Editing a minibinder against a bS18 alanine N-acetyltransferase

The target, [ribosomal protein bS18]-alanine N-acetyltransferase from Desulfovibrionaceae: MIEELTFHRLGIQDLADLVVLEQQCFSAPWKEEQFLLGLEREVFKVFGLKDGDELVAYCSFYHVVDEMEILNIAVVPERRRHGAGRRLLSLVLQICLKMGIQNGHLEVRVGNVAARALYASFGFQEIGVRKGYYPDNGEDAILMRLDLENLSGA

The starting design, an 87-residue minibinder: MPVRYIRKLKNRKEYIDFALKLLEEFKESMSPEDEDLYERLFKMVEDFADSSDDDDDDDDYMSSQERKILIMIILILFQLLEEIKSR

This is the structural model for those sequences.
Amino acid sequence: MIEELTFHRLGIQDLADLVVLEQQCFSAPWKEEQFLLGLEREVFKVFGLKDGDELVAYCSFYHVVDEMEILNIAVVPERRRHGAGRRLLSLVLQICLKMGIQNGHLEVRVGNVAARALYASFGFQEIGVRKGYYPDNGEDAILMRLDLENLSGA
Amino acid sequence: MPVRYIRKLKNRKEYIDFALKLLEEFKESMSPEDEDLYERLFKMVEDFADSSDDDDDDDDYMSSQERKILIMIILILFQLLEEIKSR
Repeated sequence: MIEELTFHRLGIQDLADLVVLEQQCFSAPWKEEQFLLGLEREVFKVFGLKDGDELVAYCSFYHVVDEMEILNIAVVPERRRHGAGRRLLSLVLQICLKMGIQNGHLEVRVGNVAARALYASFGFQEIGVRKGYYPDNGEDAILMRLDLENLSGA
Repeated sequence: MPVRYIRKLKNRKEYIDFALKLLEEFKESMSPEDEDLYERLFKMVEDFADSSDDDDDDDDYMSSQERKILIMIILILFQLLEEIKSR
């Protein structure tokens, strides 16, 4: 149940759970050393949703001055399409707005129609295409941008 | 400013070349206690340079996860260089 999921800023104490979730979600996952180095240096922020003690979703992003880019959004397979990704993204974008961030960016597979619709519902707009971007099948990536002033509660 | 630079990088070669440029700058100005971190970062970038041999006809393509790891490395290097200049 989505209302029972709790929102957390994640850190080094969550490393093992992040690595496990990453491996469940991506064919070419980040290695533990890569997560650790980024967390140690604090060059990106990671937020997650937990069901009790279980990490079920995470979102990572970096920002410089007034711009951010979403690095990853991952939801365990069994929780997908039940609103966890939408709730996590909403909370992360509200944090970015409060931080004074003005613009956000992301990339998404051209064929991931559901994710593209989700991002569009937050006000992300398509601004470009990277051809042959994903190595597994040569799929294009859609580049999307959000002006955070347009995030106001649609 | 670094976010706008990163978004102008268009392919695998540009990301790797930029990371190597920043690594060289870091090596030239780092303290001896930074050498272990330099070697960790350099090895990560070098591993990407070596793995490109598997995709000779697609040297300009880069996986989404690979790009994101390279972005992390570039961000760390900007942070380290800024720390050095502030001391």

The target's site had a hydrophobic centre (Trp30, Leu37, Val43, Phe44, Tyr62), bordered by glutamates, Arg41 and a loop around Tyr133. The binder laid helix 4 across it, flanked by helices 1 and 3. Below, target residues are marked as such, and all others belong to the binder. All structures and effects on binding were computed with a prediction model, not measured.

1. Arg7 to Ser, with Lys10 to Glu, was predicted to be neutral. Arg7, in helix 1, had formed salt bridges with target Glu67 and Glu69 and hydrogen bonds with target Met68 and His105, while the backbone of Lys10 had bonded to target Arg130. Neither replacement held a contact, suggesting that this polar edge contributed little. The starting sequence remained the working design.

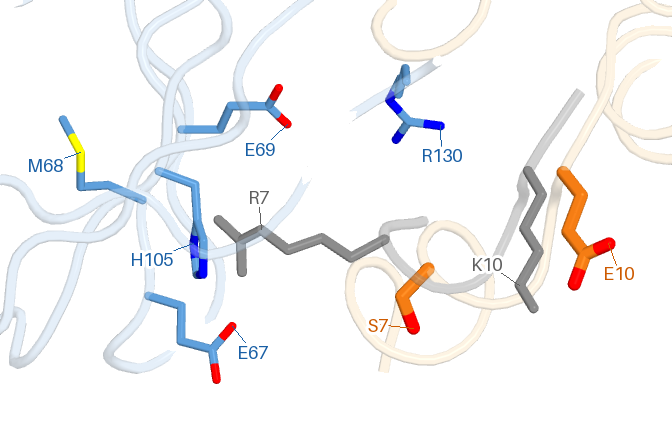
Arg7 to Ser and Lys10 to Glu (old side chains gray, new orange), with target Glu67, Glu69, His105 and Arg130 in blue. In every panel, a dashed line is a polar contact in that particular model; only those that persist from model to model count as bonds in the text.

2. Arg40 to Asp, Ile71 to Val and Leu75 to Phe were together predicted to weaken binding. In helix 3, Asp40 gave up the arginine's salt bridges to target Glu33 and Glu40, an acidic patch that should suit a positive charge. In helix 4, both new residues still met target Tyr62, but position 75 lost target Val43. Either loss could have mattered.

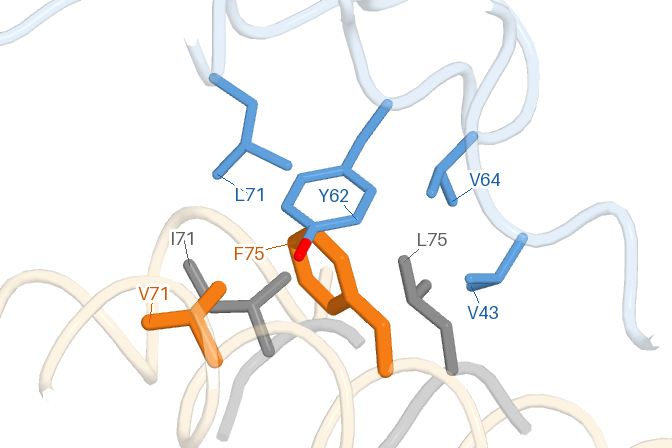
Leu75 to Phe and Ile71 to Val, with target Val43 and Tyr62.

3. Met62 to Leu, Met72 to Ser and Ile76 to Glu gave a large predicted loss. Met72 had reached from helix 4 to target Trp30, Gln34, Gly38 and Phe44, and the small, polar serine kept only the last. Glu76 gained a salt bridge to target Arg41 but left target Leu37, while loop position 62 stayed peripheral. Poorer hydrophobic packing was the likely cost.

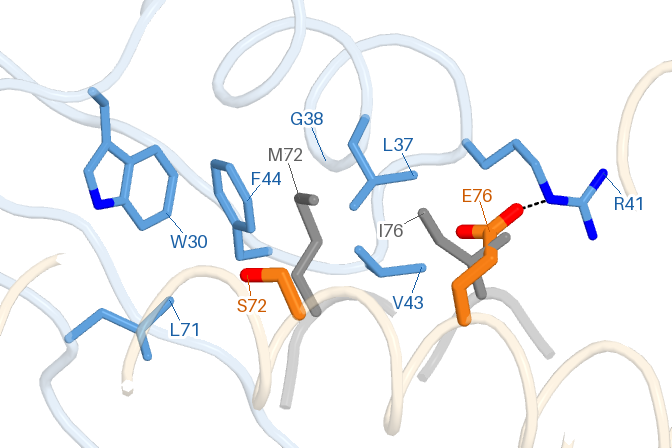
Met72 to Ser and Ile76 to Glu, with target Trp30, Leu37, Arg41 and Phe44.

4. Ile6 to Leu and Ser64 to Ala left predicted binding about the same. Position 6 only grazed target Tyr62 either way. Ala64 lost the serine's contacts with target Tyr133 and Tyr134, so these appeared dispensable.

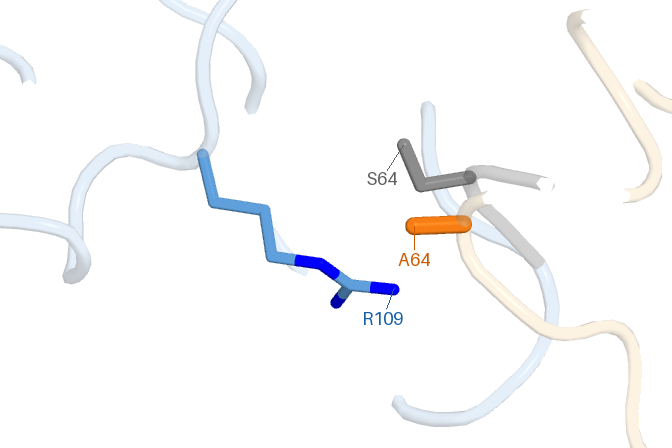
Ser64 to Ala, with target Arg109 and the old binder overlaid on the new pose.

5. A variant with Ile6 to Ala, Arg40 to Trp and Tyr61 to Gln was less likely to bind, by the model. Trp40 traded salt bridges for packing against target Glu33 and Leu37. Tyr61 had rested on target Lys131 and Gly132, whereas glutamine only brushed the glycine, and Ala6 made no lasting contact. Removing Arg40 again accompanied a loss, though its share was not isolated.

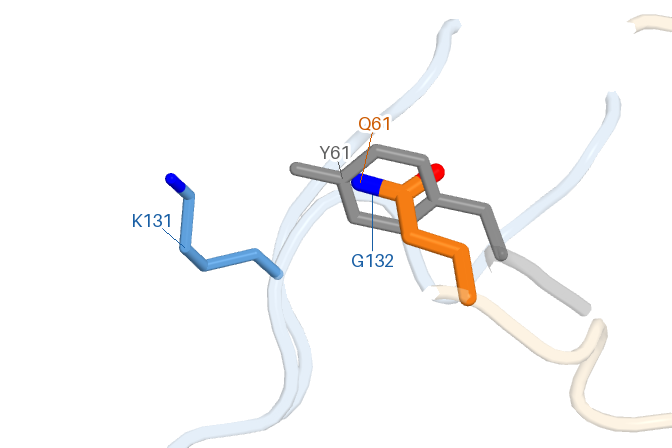
Tyr61 to Gln, with target Lys131 and Gly132.

6. Arg4 to Lys and Arg7 to Gln were predicted to be neutral. Lys4 lost the salt bridge to target Glu67, and Gln7 made just a hydrogen bond to that residue. The helix 1 salt bridges again looked optional, perhaps because water competes well for charges at an interface's edge.

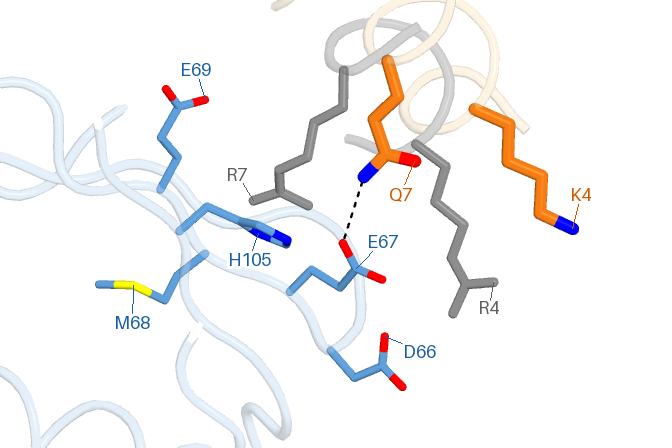
Arg7 to Gln and Arg4 to Lys, with target Glu67, Glu69 and His105.

7. Ile6 to Phe, Ile69 to Val and Ile76 to Thr were predicted to strengthen binding. The Phe6 ring settled against target Tyr62, which isoleucine had hardly reached. Val69 kept target Trp30 and Gln34. Thr76 stayed on target Arg41 but released target Leu37 and Val43, which Met72 picked up. Aromatic contact or this repacking may have helped, and all three edits entered the working design.

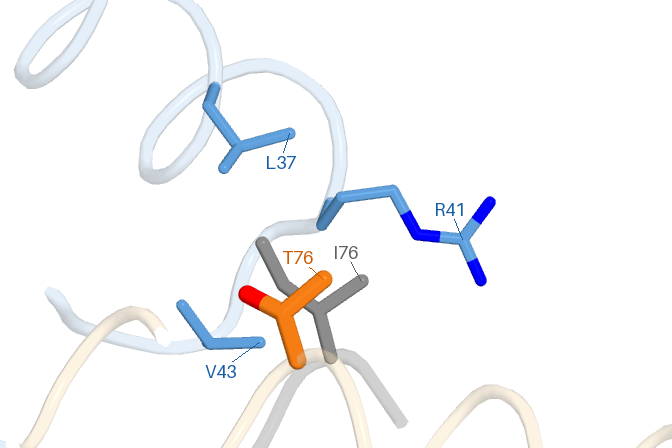
Ile76 to Thr, with target Leu37, Arg41 and Val43.

8. Ser64 to Asn and Gln65 to Leu were predicted to destabilize the complex. Gln65, at the start of helix 4, had hydrogen-bonded to target Glu22 and lain against target Phe26 and Trp30. Leucine, with no polar group, kept only the tryptophan. New hydrogen bonds from Asn64 to target Tyr133 apparently did not compensate.

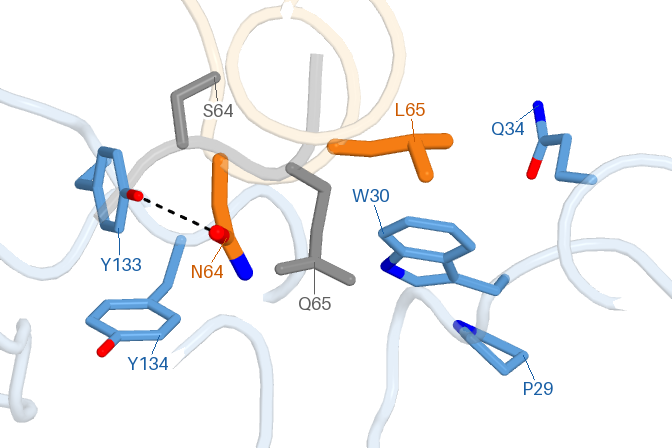
Gln65 to Leu and Ser64 to Asn, with target Trp30, Tyr133 and Tyr134 and the old binder overlaid on the new pose.

9. Gln65 to Phe with Arg67 to Lys was a predicted loss. Phe65 contacted target Phe26, Ala28 and Trp30 but could not hydrogen-bond to target Glu22. Lys67 preserved the salt bridges to target Glu69 and Glu107, yet lost packing against target Glu107 and Tyr133. Either the missing hydrogen bond or the slimmer side chain at 67 could explain the result.

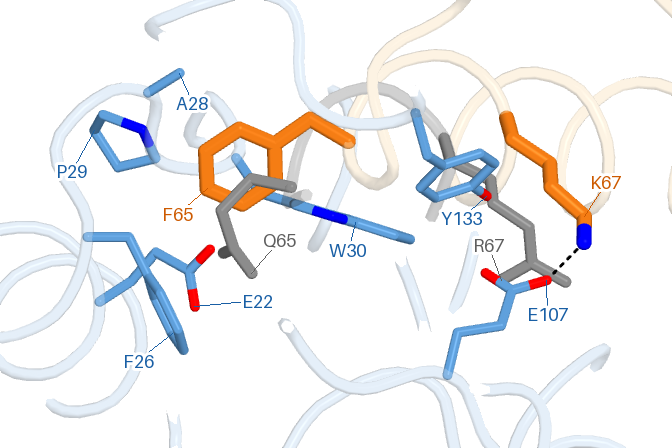
Gln65 to Phe and Arg67 to Lys, with target Glu22, Phe26, Trp30, Glu107 and Tyr133.

10. Gln65 to Glu and Ile71 to Tyr were predicted to be deleterious. Glu65 hydrogen-bonded to target Trp30 and Asn72, but put a negative charge beside target Glu22, probably turning an attraction into a repulsion. The bulkier Tyr71 stayed on target Tyr62, while Phe6 lost its contact with that ring.

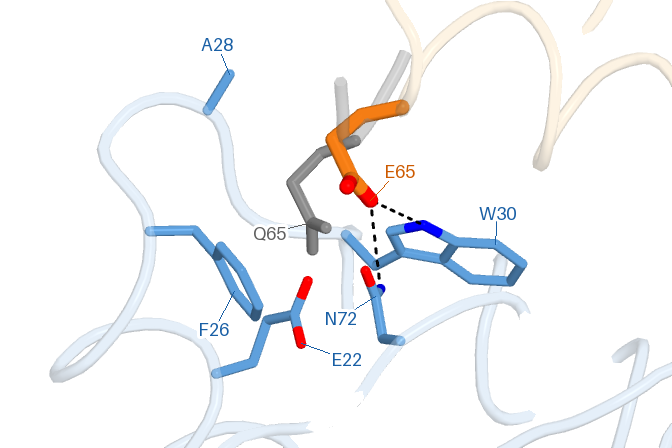
Gln65 to Glu, with target Glu22, Trp30 and Asn72.

11. Asp55 to Thr, Asp60 to His and Thr76 to Arg were predicted to weaken binding. Neither loop position, 55 or 60, engaged the target before or after. Arg76 reached target Leu37 and Val43 but brought its positive charge close to target Arg41, which lost a hydrogen bond from Gln79 and its contact with Leu80. Repulsion there was a plausible cause.

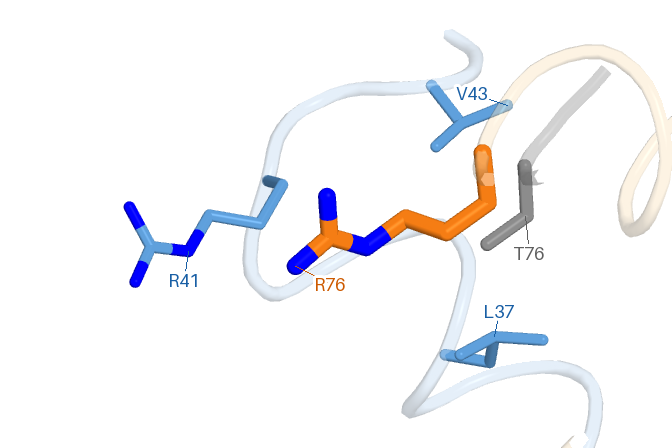
Thr76 to Arg, with target Leu37, Arg41 and Val43.

12. Lys68 to Pro and Leu80 to Ala were predicted to stabilize the complex. Pro68 still sat against target Trp30 and Leu71, without the lysine's hydrogen bonds to target Leu71 and Asn72, and Ala80 largely withdrew from target Arg41. These contacts did not explain the gain, although proline is generally better tolerated near a helix's start, as here, than in its middle. Both edits joined the working design.

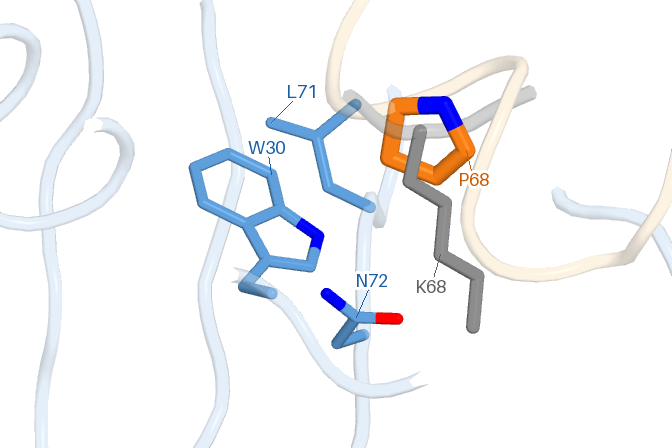
Lys68 to Pro, with target Trp30, Leu71 and Asn72.

13. Lys10 to Gln, Pro68 to Lys and Met72 to Leu made binding less likely, by the model. Gln10 lost a marginal contact with target Arg130, and Lys68 regained its bond to the backbone of target Leu71. Leu72 exchanged target Gly38 for target Val43, while Leu41, Ile71 and Thr76 lost packing. Branched leucine may have fitted less well than flexible methionine, but removing the proline could equally have been responsible.

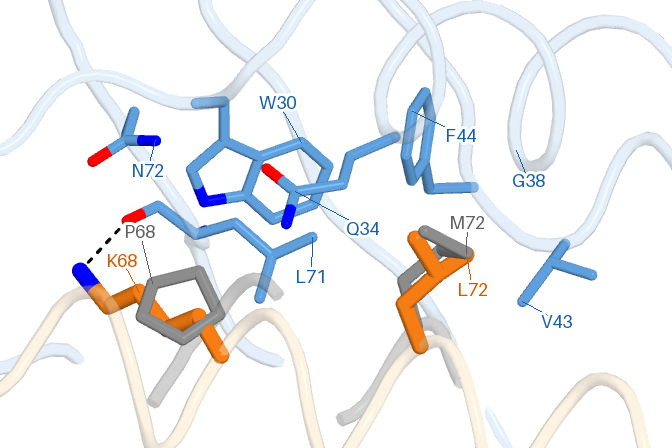
Met72 to Leu and Pro68 to Lys, with target Trp30, Gly38, Val43 and Leu71.

14. Met44 to Lys, Met62 to Trp and Ala80 to Glu were predicted to be strongly deleterious. Met44, in helix 3, had covered target Glu33, Gln34 and Leu37, whereas lysine offered only a salt bridge to the glutamate. Trp62 lay along target Tyr133, Tyr134 and Pro135. Glu80 paired with target Arg41, which lost a hydrogen bond from Gln79. Lost packing at 44 may have outweighed the new contacts, or the tryptophan may have strained its own loop.

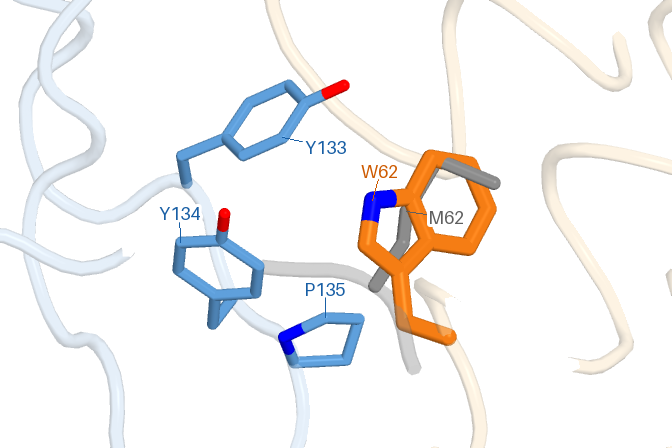
Met62 to Trp, with target Tyr133, Tyr134 and Pro135 and the old binder overlaid on the new pose.

15. Leu9 to Met, Lys10 to Arg and Tyr61 to Leu were predicted to be neutral. The Met9 backbone hydrogen-bonded to target Arg130, while Arg10 placed a like charge nearby. Tyr61 had spanned target Gly132 through Pro135, and leucine held only the proline. These loop changes were either minor or offsetting, and the working design was unchanged.

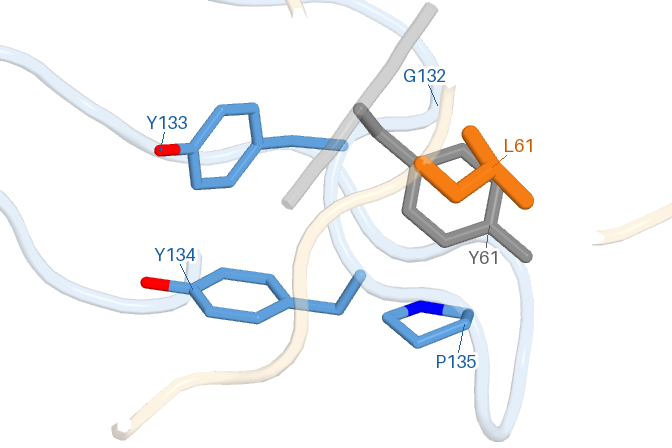
Tyr61 to Leu, with target Gly132, Tyr133, Tyr134 and Pro135.

16. Met62 to Trp, Val69 to Trp and Gln79 to Asp were predicted to weaken binding greatly. Trp62 gained a backbone hydrogen bond with target Tyr133. Trp69 extended to target Leu37, while Leu41 lost that contact and Met44 lost target Gln34, hinting that the large ring crowded helix 3. Asp79 replaced the glutamine's hydrogen bonds to target Arg41, backbone included, with a salt bridge. No single edit could be blamed.

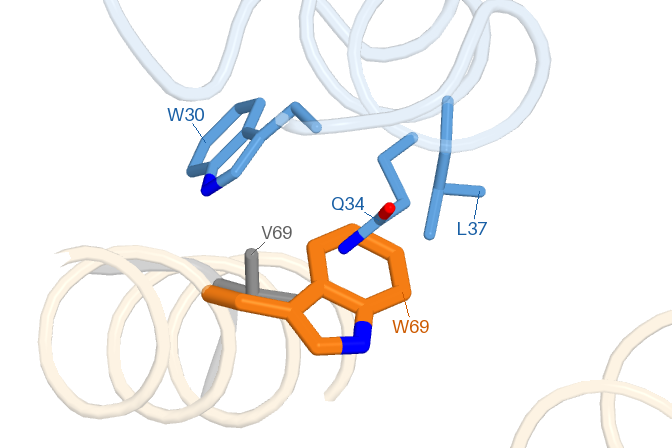
Val69 to Trp, with target Trp30, Gln34 and Leu37.

The best design overall was variant 12, carrying Ile6 to Phe, Lys68 to Pro, Ile69 to Val, Ile76 to Thr and Leu80 to Ala. It was predicted to bind better than the start, with a confidently modelled interface.

Its sequence: MPVRYFRKLKNRKEYIDFALKLLEEFKESMSPEDEDLYERLFKMVEDFADSSDDDDDDDDYMSSQERPVLIMIILTLFQALEEIKSR

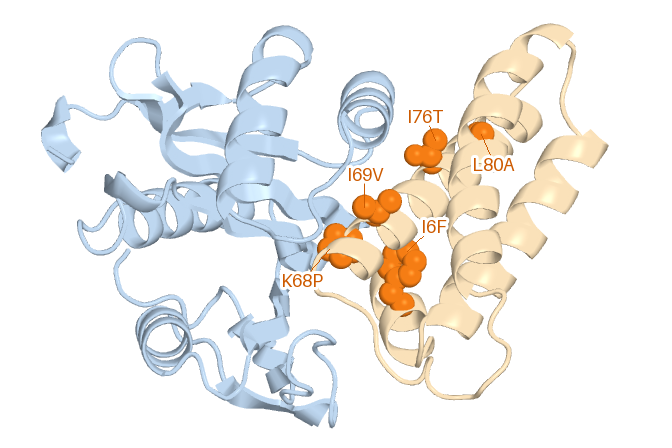
The final complex, with the target pale blue, the binder pale orange and the changed side chains as orange spheres.

Because edits always came in groups, what this target wants at each position remains an inference. The predictions favored a hydrophobic core, with Met72 against target Trp30 and Phe44, Met44 on target Leu37, and moderately sized aliphatic residues at 69, 71 and 75. They also favored the combination of Phe6 against target Tyr62, proline at 68 and small residues at 76 and 80.

Around that core, they favored neutral amides at 65 and 79, facing target Glu22 and Arg41 respectively, and arginines at 40 and 67, facing target glutamates. The helix 1 salt bridges mattered little. The predictions argued against polar residues at 44 or 72, either charge at 76, acids at 40, 65, 79 or 80, and bulky aromatics at 62, 69 or 71, even when these added contacts.